Engineer: A phenylalanine sits on a short strand of the target, next to a helix. What is this protein, and what are we pairing it with?

Analyst: It is a ParE-like toxin domain-containing protein from Enterobacterales, possibly just one domain of it, and the binder is a nanobody. Every structure and outcome here is a model's prediction, with no experimental test behind it.

Engineer: The target sequence is: MQLAEFRICQRATPSVVRKATRFIAAWQRGERIYKRLQTNGYIKIDIGPFWRLLSKDGGGHWHLMSHEAYNREIKK

The starting nanobody is: DVQLVESGGGLVQPGGSLRLSCAASGRTSSIFMTGWFRQAPGKAREFVVAILGDILIKDAVSLEGRFTISRDNAKNTVYLQINSLRPEDTAVYYCASAREDSDDDDSGFFGFDYWGQGTLVTVSS

Predicted structure:
Amino acid sequence: MQLAEFRICQRATPSVVRKATRFIAAWQRGERIYKRLQTNGYIKIDIGPFWRLLSKDGGGHWHLMSHEAYNREIKK
Amino acid sequence: DVQLVESGGGLVQPGGSLRLSCAASGRTSSIFMTGWFRQAPGKAREFVVAILGDILIKDAVSLEGRFTISRDNAKNTVYLQINSLRPEDTAVYYCASAREDSDDDDSGFFGFDYWGQGTLVTVSS
């Protein structure tokens, strides 16, 4: 069985990373705490105004990134 | 309370492999996430890898596949397989675990609540 992956950003503060892990755990439990992007079908979770969790494959891989990096990524 | 005991460290040659173990005891049902950290002499403790349920938690910039985490729930034990060991992997390796309801403030690294005493890995140069 392939495990899902969550990739952290070293520049994120411990508080941001802890919140991200809690959201990922909630997602794993089946909670619908994410939003689906209409343009590409990606799912995302907001962590305050400056951080985002993004998955391009429905939760198989989650990437923690800054809001700025996220905006660039979703424009591709 | 949760107690964590690491084992499996030792002296190895470059290119070798080790499997580290982290045995948990006490209120192990409260464990939400278990991870591995390491601290080389004169350096800050750094994150290696963690597991949360069936989710691997990795550093976003790491491209190396030399570190593999696994779990044996029947034994309350988490493993770190380290392959292709290099002299720069010399460090004390720590197991840590976190509860889901740990404090939300900025006081903890990743919010890990319980730490083992560490196991020394020495890779000869």

How do they meet?

Analyst: Numbering runs sequentially along each chain, without an antibody scheme, and every residue I mention below position 30 is the target's. The binder's CDR2 and the framework just after it pair like a β-strand with the target backbone at A4, F6 and I8. CDR1 rests on the target helix at T21 and A25, while CDR3 reaches R18 and R22.

Engineer: Call the best design so far the template. What happens with I55M+F110K, in CDR2 and CDR3?

Analyst: The pair is predicted to be severely damaging, and the mutant has no reliable pose. In the template, I55 nestles among target A4, E5, I24, W27 and Q28, and F110 covers I8 and V17. Methionine is more flexible and lysine brings charge to a greasy patch, so either could be responsible.

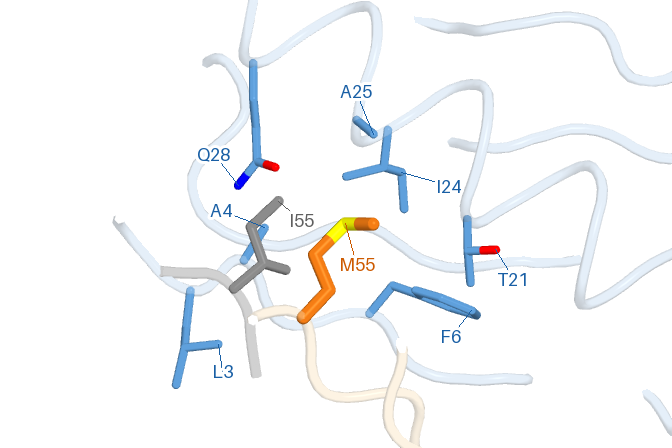
I55M is shown near target A4, F6, T21 and I24, with the old side chain gray, the new one orange and target residues blue. Here and below, any dashes link polar atoms that lie close in one sampled model; a bond that most other predictions lack is treated as absent in the text.

Engineer: And G53A+F109V, in the same loops?

Analyst: The modelled interface deteriorates sharply, again with no dependable placement. G53 only grazes target Q28, and F109 only brushes P14, so contacts explain little. Glycine may allow a backbone turn that alanine resists.

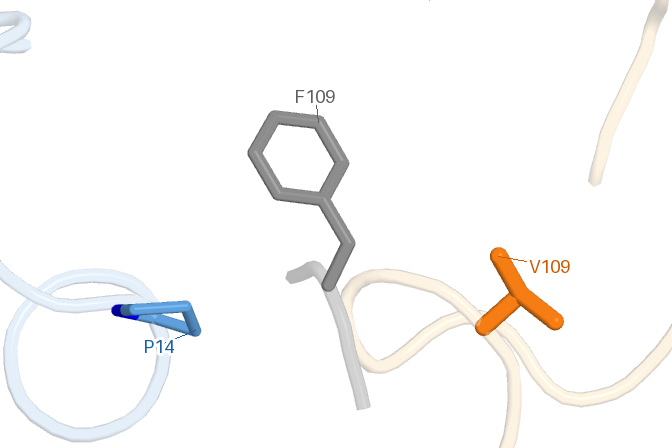
F109V is shown near target P14, with the mutant overlaid on the template's pose.

Engineer: What about F32Y+D59E, which adds a hydroxyl in CDR1 and lengthens an acid in CDR2?

Analyst: This is predicted to be advantageous, and it becomes the template. The pose shifts, and the ring at 32 moves from target T21 and A25 onto R18. D59 hydrogen-bonded to target Q10, whereas E59 makes a backbone hydrogen bond with R7. The binder's I55 leaves Q28 for F6, T21 and A25, and its E100 loses links to R22 and R29. Better seating of I55 may help, but neither swap can be credited alone.

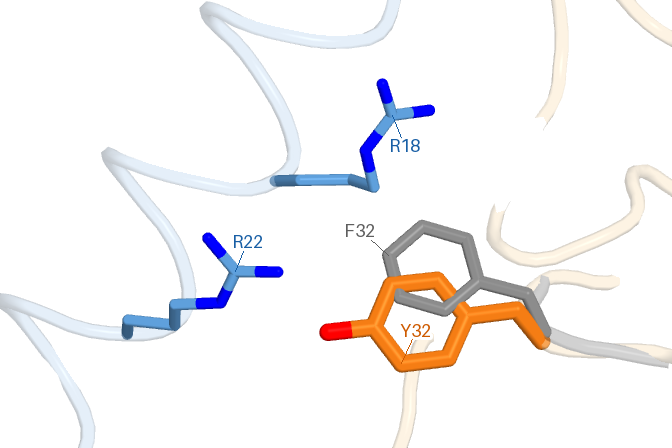
F32Y is shown by target R18 and R22, with the previous binder overlaid on the new pose.

Engineer: What does L52G do, removing a CDR2 side chain altogether?

Analyst: The modelled interface improves, and G52 is carried forward. The leucine lay against target R18 and T21, while glycine hardly reaches T21. The binder's Y32 now hydrogen-bonds to T21, and its M33 and I57 settle on V17, although F110 leaves I8. I infer that the leucine was keeping its neighbors from the helix.

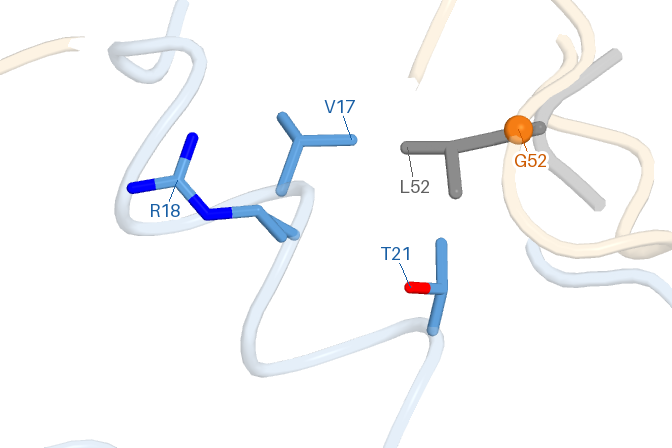
L52G is shown with target V17, R18 and T21.

Engineer: How does Y32N fare?

Analyst: It is predicted to be damaging, so tyrosine stays. Asparagine still leans on target R18 but loses the hydrogen bond to T21, and CDR3 contacts rearrange. A short polar group probably cannot span both helix residues as the ring and its hydroxyl do.

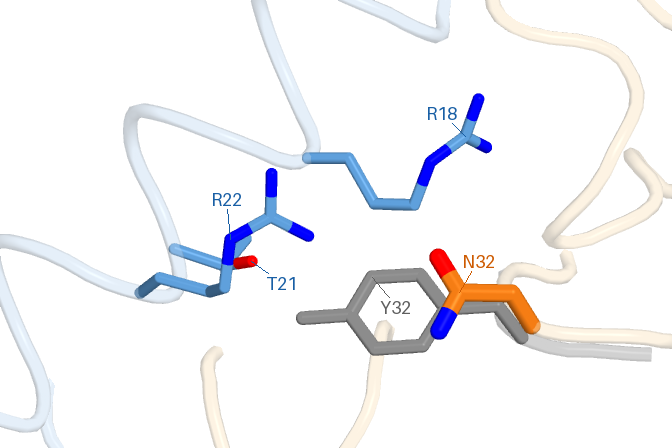
Y32N is shown with target R18, T21 and R22.

Engineer: Take I57L+K58W, side by side in CDR2.

Analyst: Here the modelled interface deteriorates badly, with no trustworthy pose. The template's I57 fits among target F6, I8, V17 and T21. K58 pairs its backbone with F6 and I8 and forms a salt bridge with E5. Leucine branches differently and favors strands less, while tryptophan replaces charge with bulk. Either might upset the pairing.

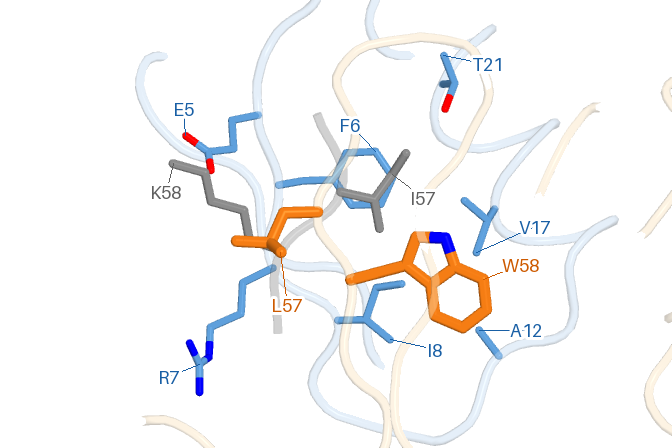
I57L+K58W is shown with target E5, F6, R7, I8, V17 and T21.

Engineer: And Y32T+F110A, with smaller residues in place of both rings?

Analyst: That is predicted to be heavily damaging. Threonine scarcely reaches target R18 and lacks the bond to T21. F110 lay against target R11, but alanine holds no lasting contact. Lost coverage is a plausible cause, though I cannot divide it between the swaps.

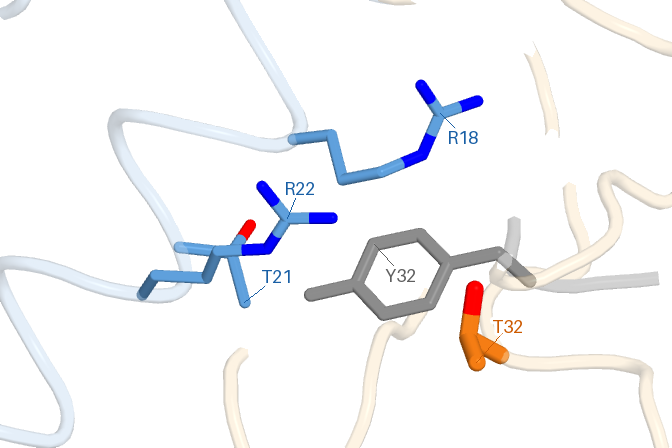
Y32T is shown with target R18, T21 and R22.

Engineer: What about L56T, on the CDR2 strand?

Analyst: The modelled interface deteriorates greatly. Threonine keeps the backbone bonds to target A4 and F6 and the contact with E5, but loses leucine's packing on L3. Elsewhere, the binder's Y32 lets go of T21, I57 of V17 and E100 of R22. Backbone pairing seems insufficient without a nonpolar side chain to meet L3.

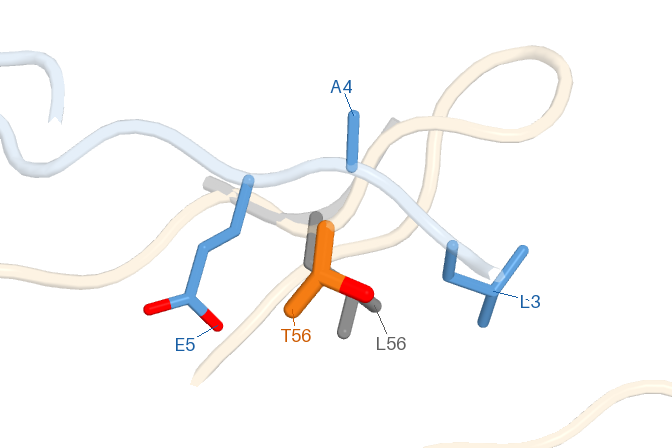
L56T is shown with target L3, A4 and E5.

Engineer: How does D104Y+F109D work out in CDR3?

Analyst: It is predicted to be damaging. D104 hydrogen-bonded to target T13 and S15, and F109 rested on R11, but neither replacement engages the target consistently. Aspartate suits the hydroxyls at the start of a helix, which tyrosine may be too bulky to approach. The new acid at 109 finds no salt bridge to compensate.

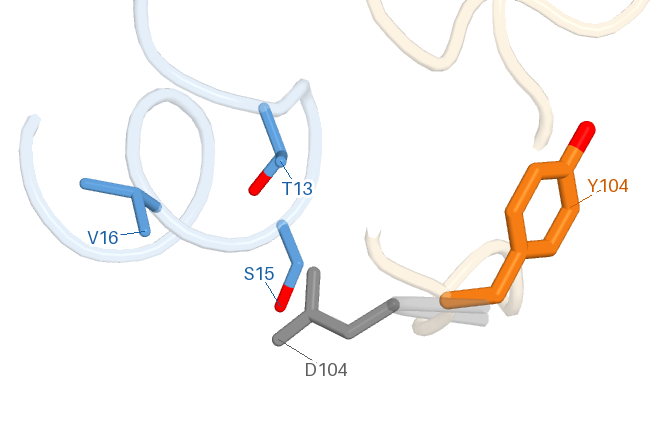
D104Y is shown with target T13, S15 and V16.

Engineer: And the combination Y32V+L56T?

Analyst: The predicted damage is large, and no convincing pose emerges. Valine has neither the ring that lay on target R18 nor the hydroxyl that bonded to T21. Since L56T is very damaging alone, this says little about valine itself.

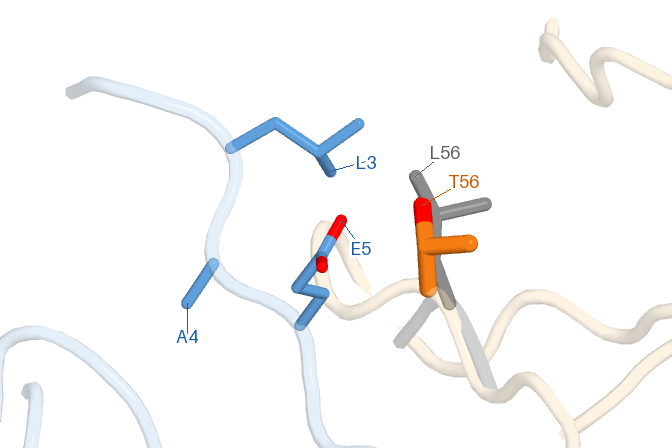
L56T is shown with target L3, A4 and E5.

Engineer: What comes of I57V+D104T?

Analyst: The modelled interface deteriorates. Valine, one carbon shorter, keeps target F6 and I8 but misses V17 and T21. T104 loses aspartate's bonds to T13 and S15, and the binder's Y32 also releases T21. Both swaps appear to loosen the hold on the helix.

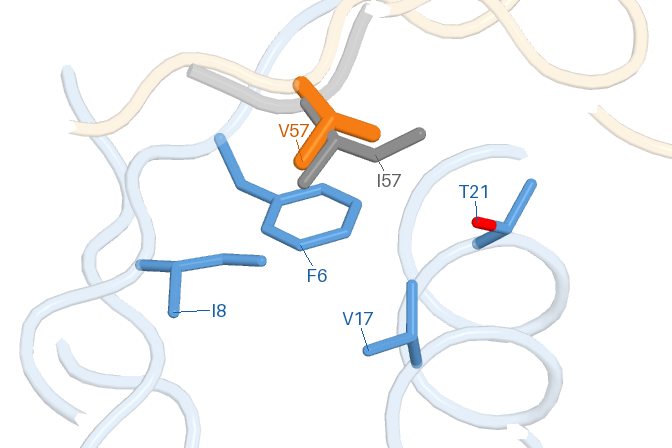
I57V is shown with target F6, I8, V17 and T21.

Engineer: And L56V+D103S, across CDR2 and CDR3?

Analyst: The pair is predicted to be advantageous, and both swaps enter the template. Valine preserves the packing on target L3 and E5 and the backbone bonds to A4 and F6. It is shaped like threonine, which suggests that threonine's problem is polarity. D103 had no stable partner, and serine just skims target P14.

The binder's F110 regains I8, while I57 loses V17, E100 its salt bridge to R22 and D104 its bond to T13. Those trades do not clearly explain the gain. Valine's preference for strands or the removal of an unpaired charge could contribute.

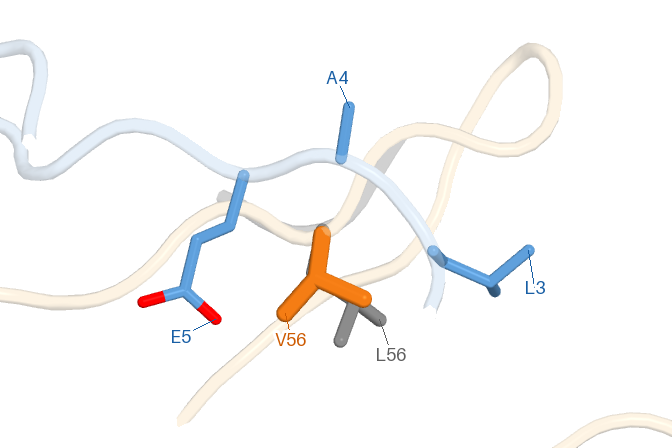
L56V is shown with target L3, A4 and E5.

Engineer: What about Y32D+S103F, an acid in CDR1 and a ring in CDR3?

Analyst: The modelled interface deteriorates steeply. D32 forms a salt bridge with target R18 but gives up the bond to T21, and F103 finds no regular partner. The binder's E100 and S102 lose their backbone bonds with R18, though R99 gains one, and S102 leaves P14. The new charge pair apparently cannot offset these losses.

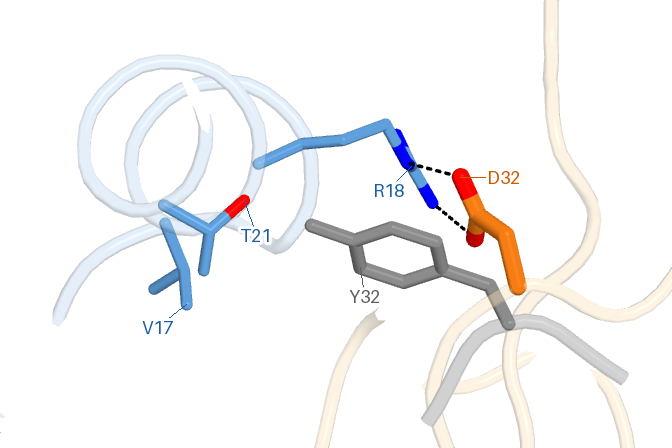
Y32D is shown with target V17, R18 and T21.

Engineer: How about K58E+E100D?

Analyst: It is predicted to be very damaging, leaving the pose unresolved. K58 lies near target R7, so reversing its charge might look helpful, but that turns the salt bridge with E5 into a likely repulsion. E100 made a backbone hydrogen bond with target R18, and its shortening may also matter.

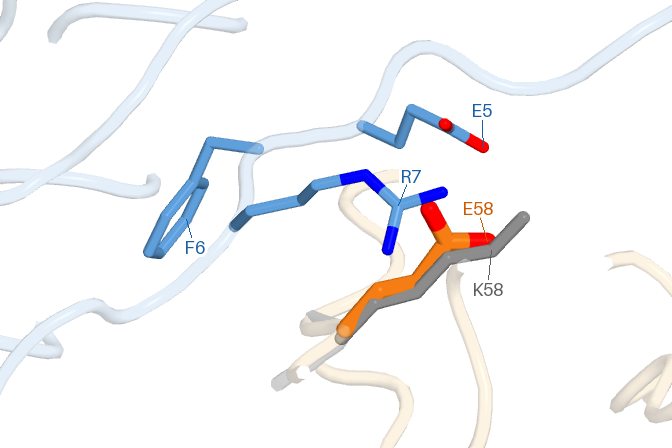
K58E is shown with target E5, F6 and R7, with the mutant overlaid on the template's pose.

Engineer: And D54I+I57V, both in CDR2?

Analyst: The modelled interface deteriorates by a wide margin. D54 only brushed target L3 and A4, whereas isoleucine packs against M1, A25 and Q28 and pairs its backbone with A4. However, V57 loses T21, and the binder's Y32, M33 and I55 lose their links to T21, V17 and A4, respectively. New contacts at the edge may come at the expense of the center.

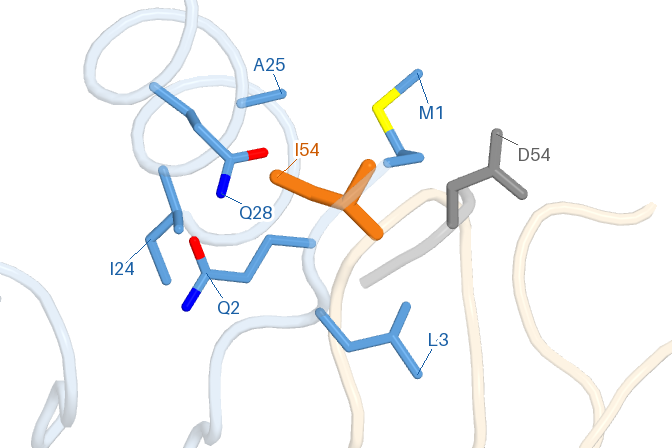
D54I is shown with target M1, L3, A25 and Q28.

Engineer: What happens with Y32F+S102P?

Analyst: This is predicted to be damaging. Phenylalanine packs against target R18 and T21 but has no hydroxyl to bond with. S102 rested on P14 and made a backbone bond with R18, while proline only grazes R18. The binder's D104 also slips from T13 and S15. The missing hydroxyl or a stiffened CDR3 could account for it.

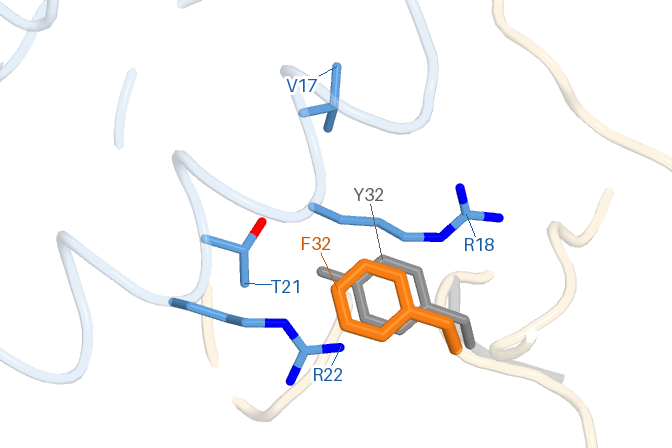
Y32F is shown with target V17, R18, T21 and R22.

Engineer: And G111A, one added methyl in CDR3?

Analyst: The modelled interface deteriorates. Alanine presses on target P14, which glycine hardly met, and the binder's E100 recovers its salt bridge with R22, but F110 comes off R11. The contacts leave the cause unclear, though the loop may need glycine's flexibility.

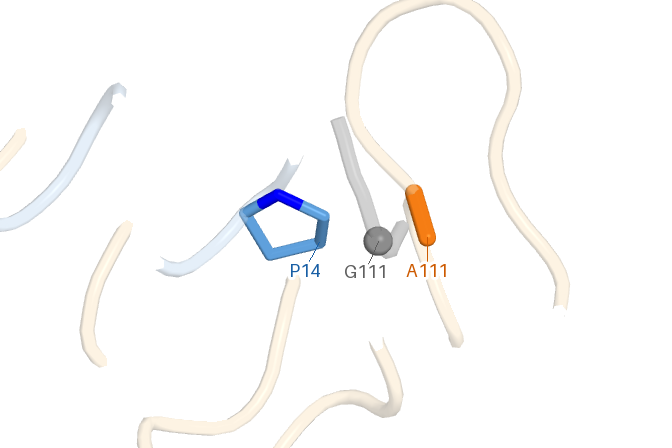
G111A is shown with target P14.

Engineer: Which design comes out best overall?

Analyst: The template carrying F32Y+L52G+L56V+D59E+D103S. It is predicted to be far better than the start, with a confidently modelled interface.

Its sequence is: DVQLVESGGGLVQPGGSLRLSCAASGRTSSIYMTGWFRQAPGKAREFVVAIGGDIVIKEAVSLEGRFTISRDNAKNTVYLQINSLRPEDTAVYYCASAREDSSDDDSGFFGFDYWGQGTLVTVSS

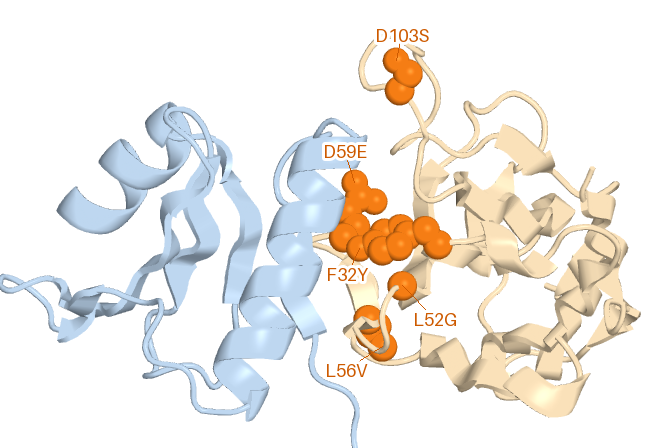
The final complex shows the target in pale blue, the binder in pale orange and the side chains changed from the start as orange spheres.

Engineer: So what does this target want from a binder?

Analyst: The predictions favor a strand paired with target A4, F6 and I8 through binder positions 56, 58 and 60. Along it, they favor isoleucines at 55 and 57 to fill the space between the target's strand and helix, a nonpolar residue at 56 against L3, and lysine at 58 facing E5.

On the helix, they favor tyrosine at 32, lying on R18 and bonding to T21, with glycine at 52 leaving room. In CDR3, they favor serine at 102 by P14 and R18, aspartate at 104 by S15, phenylalanine at 110 over I8 and R11, and glycine at 111. Several of these preferences rest on paired swaps, so they are less certain than those at 32, 52, 56 and 111.

They weigh against a polar residue at 56, a small one at 32, an acid opposite E5, and extra packing or salt bridges that displace the central contacts.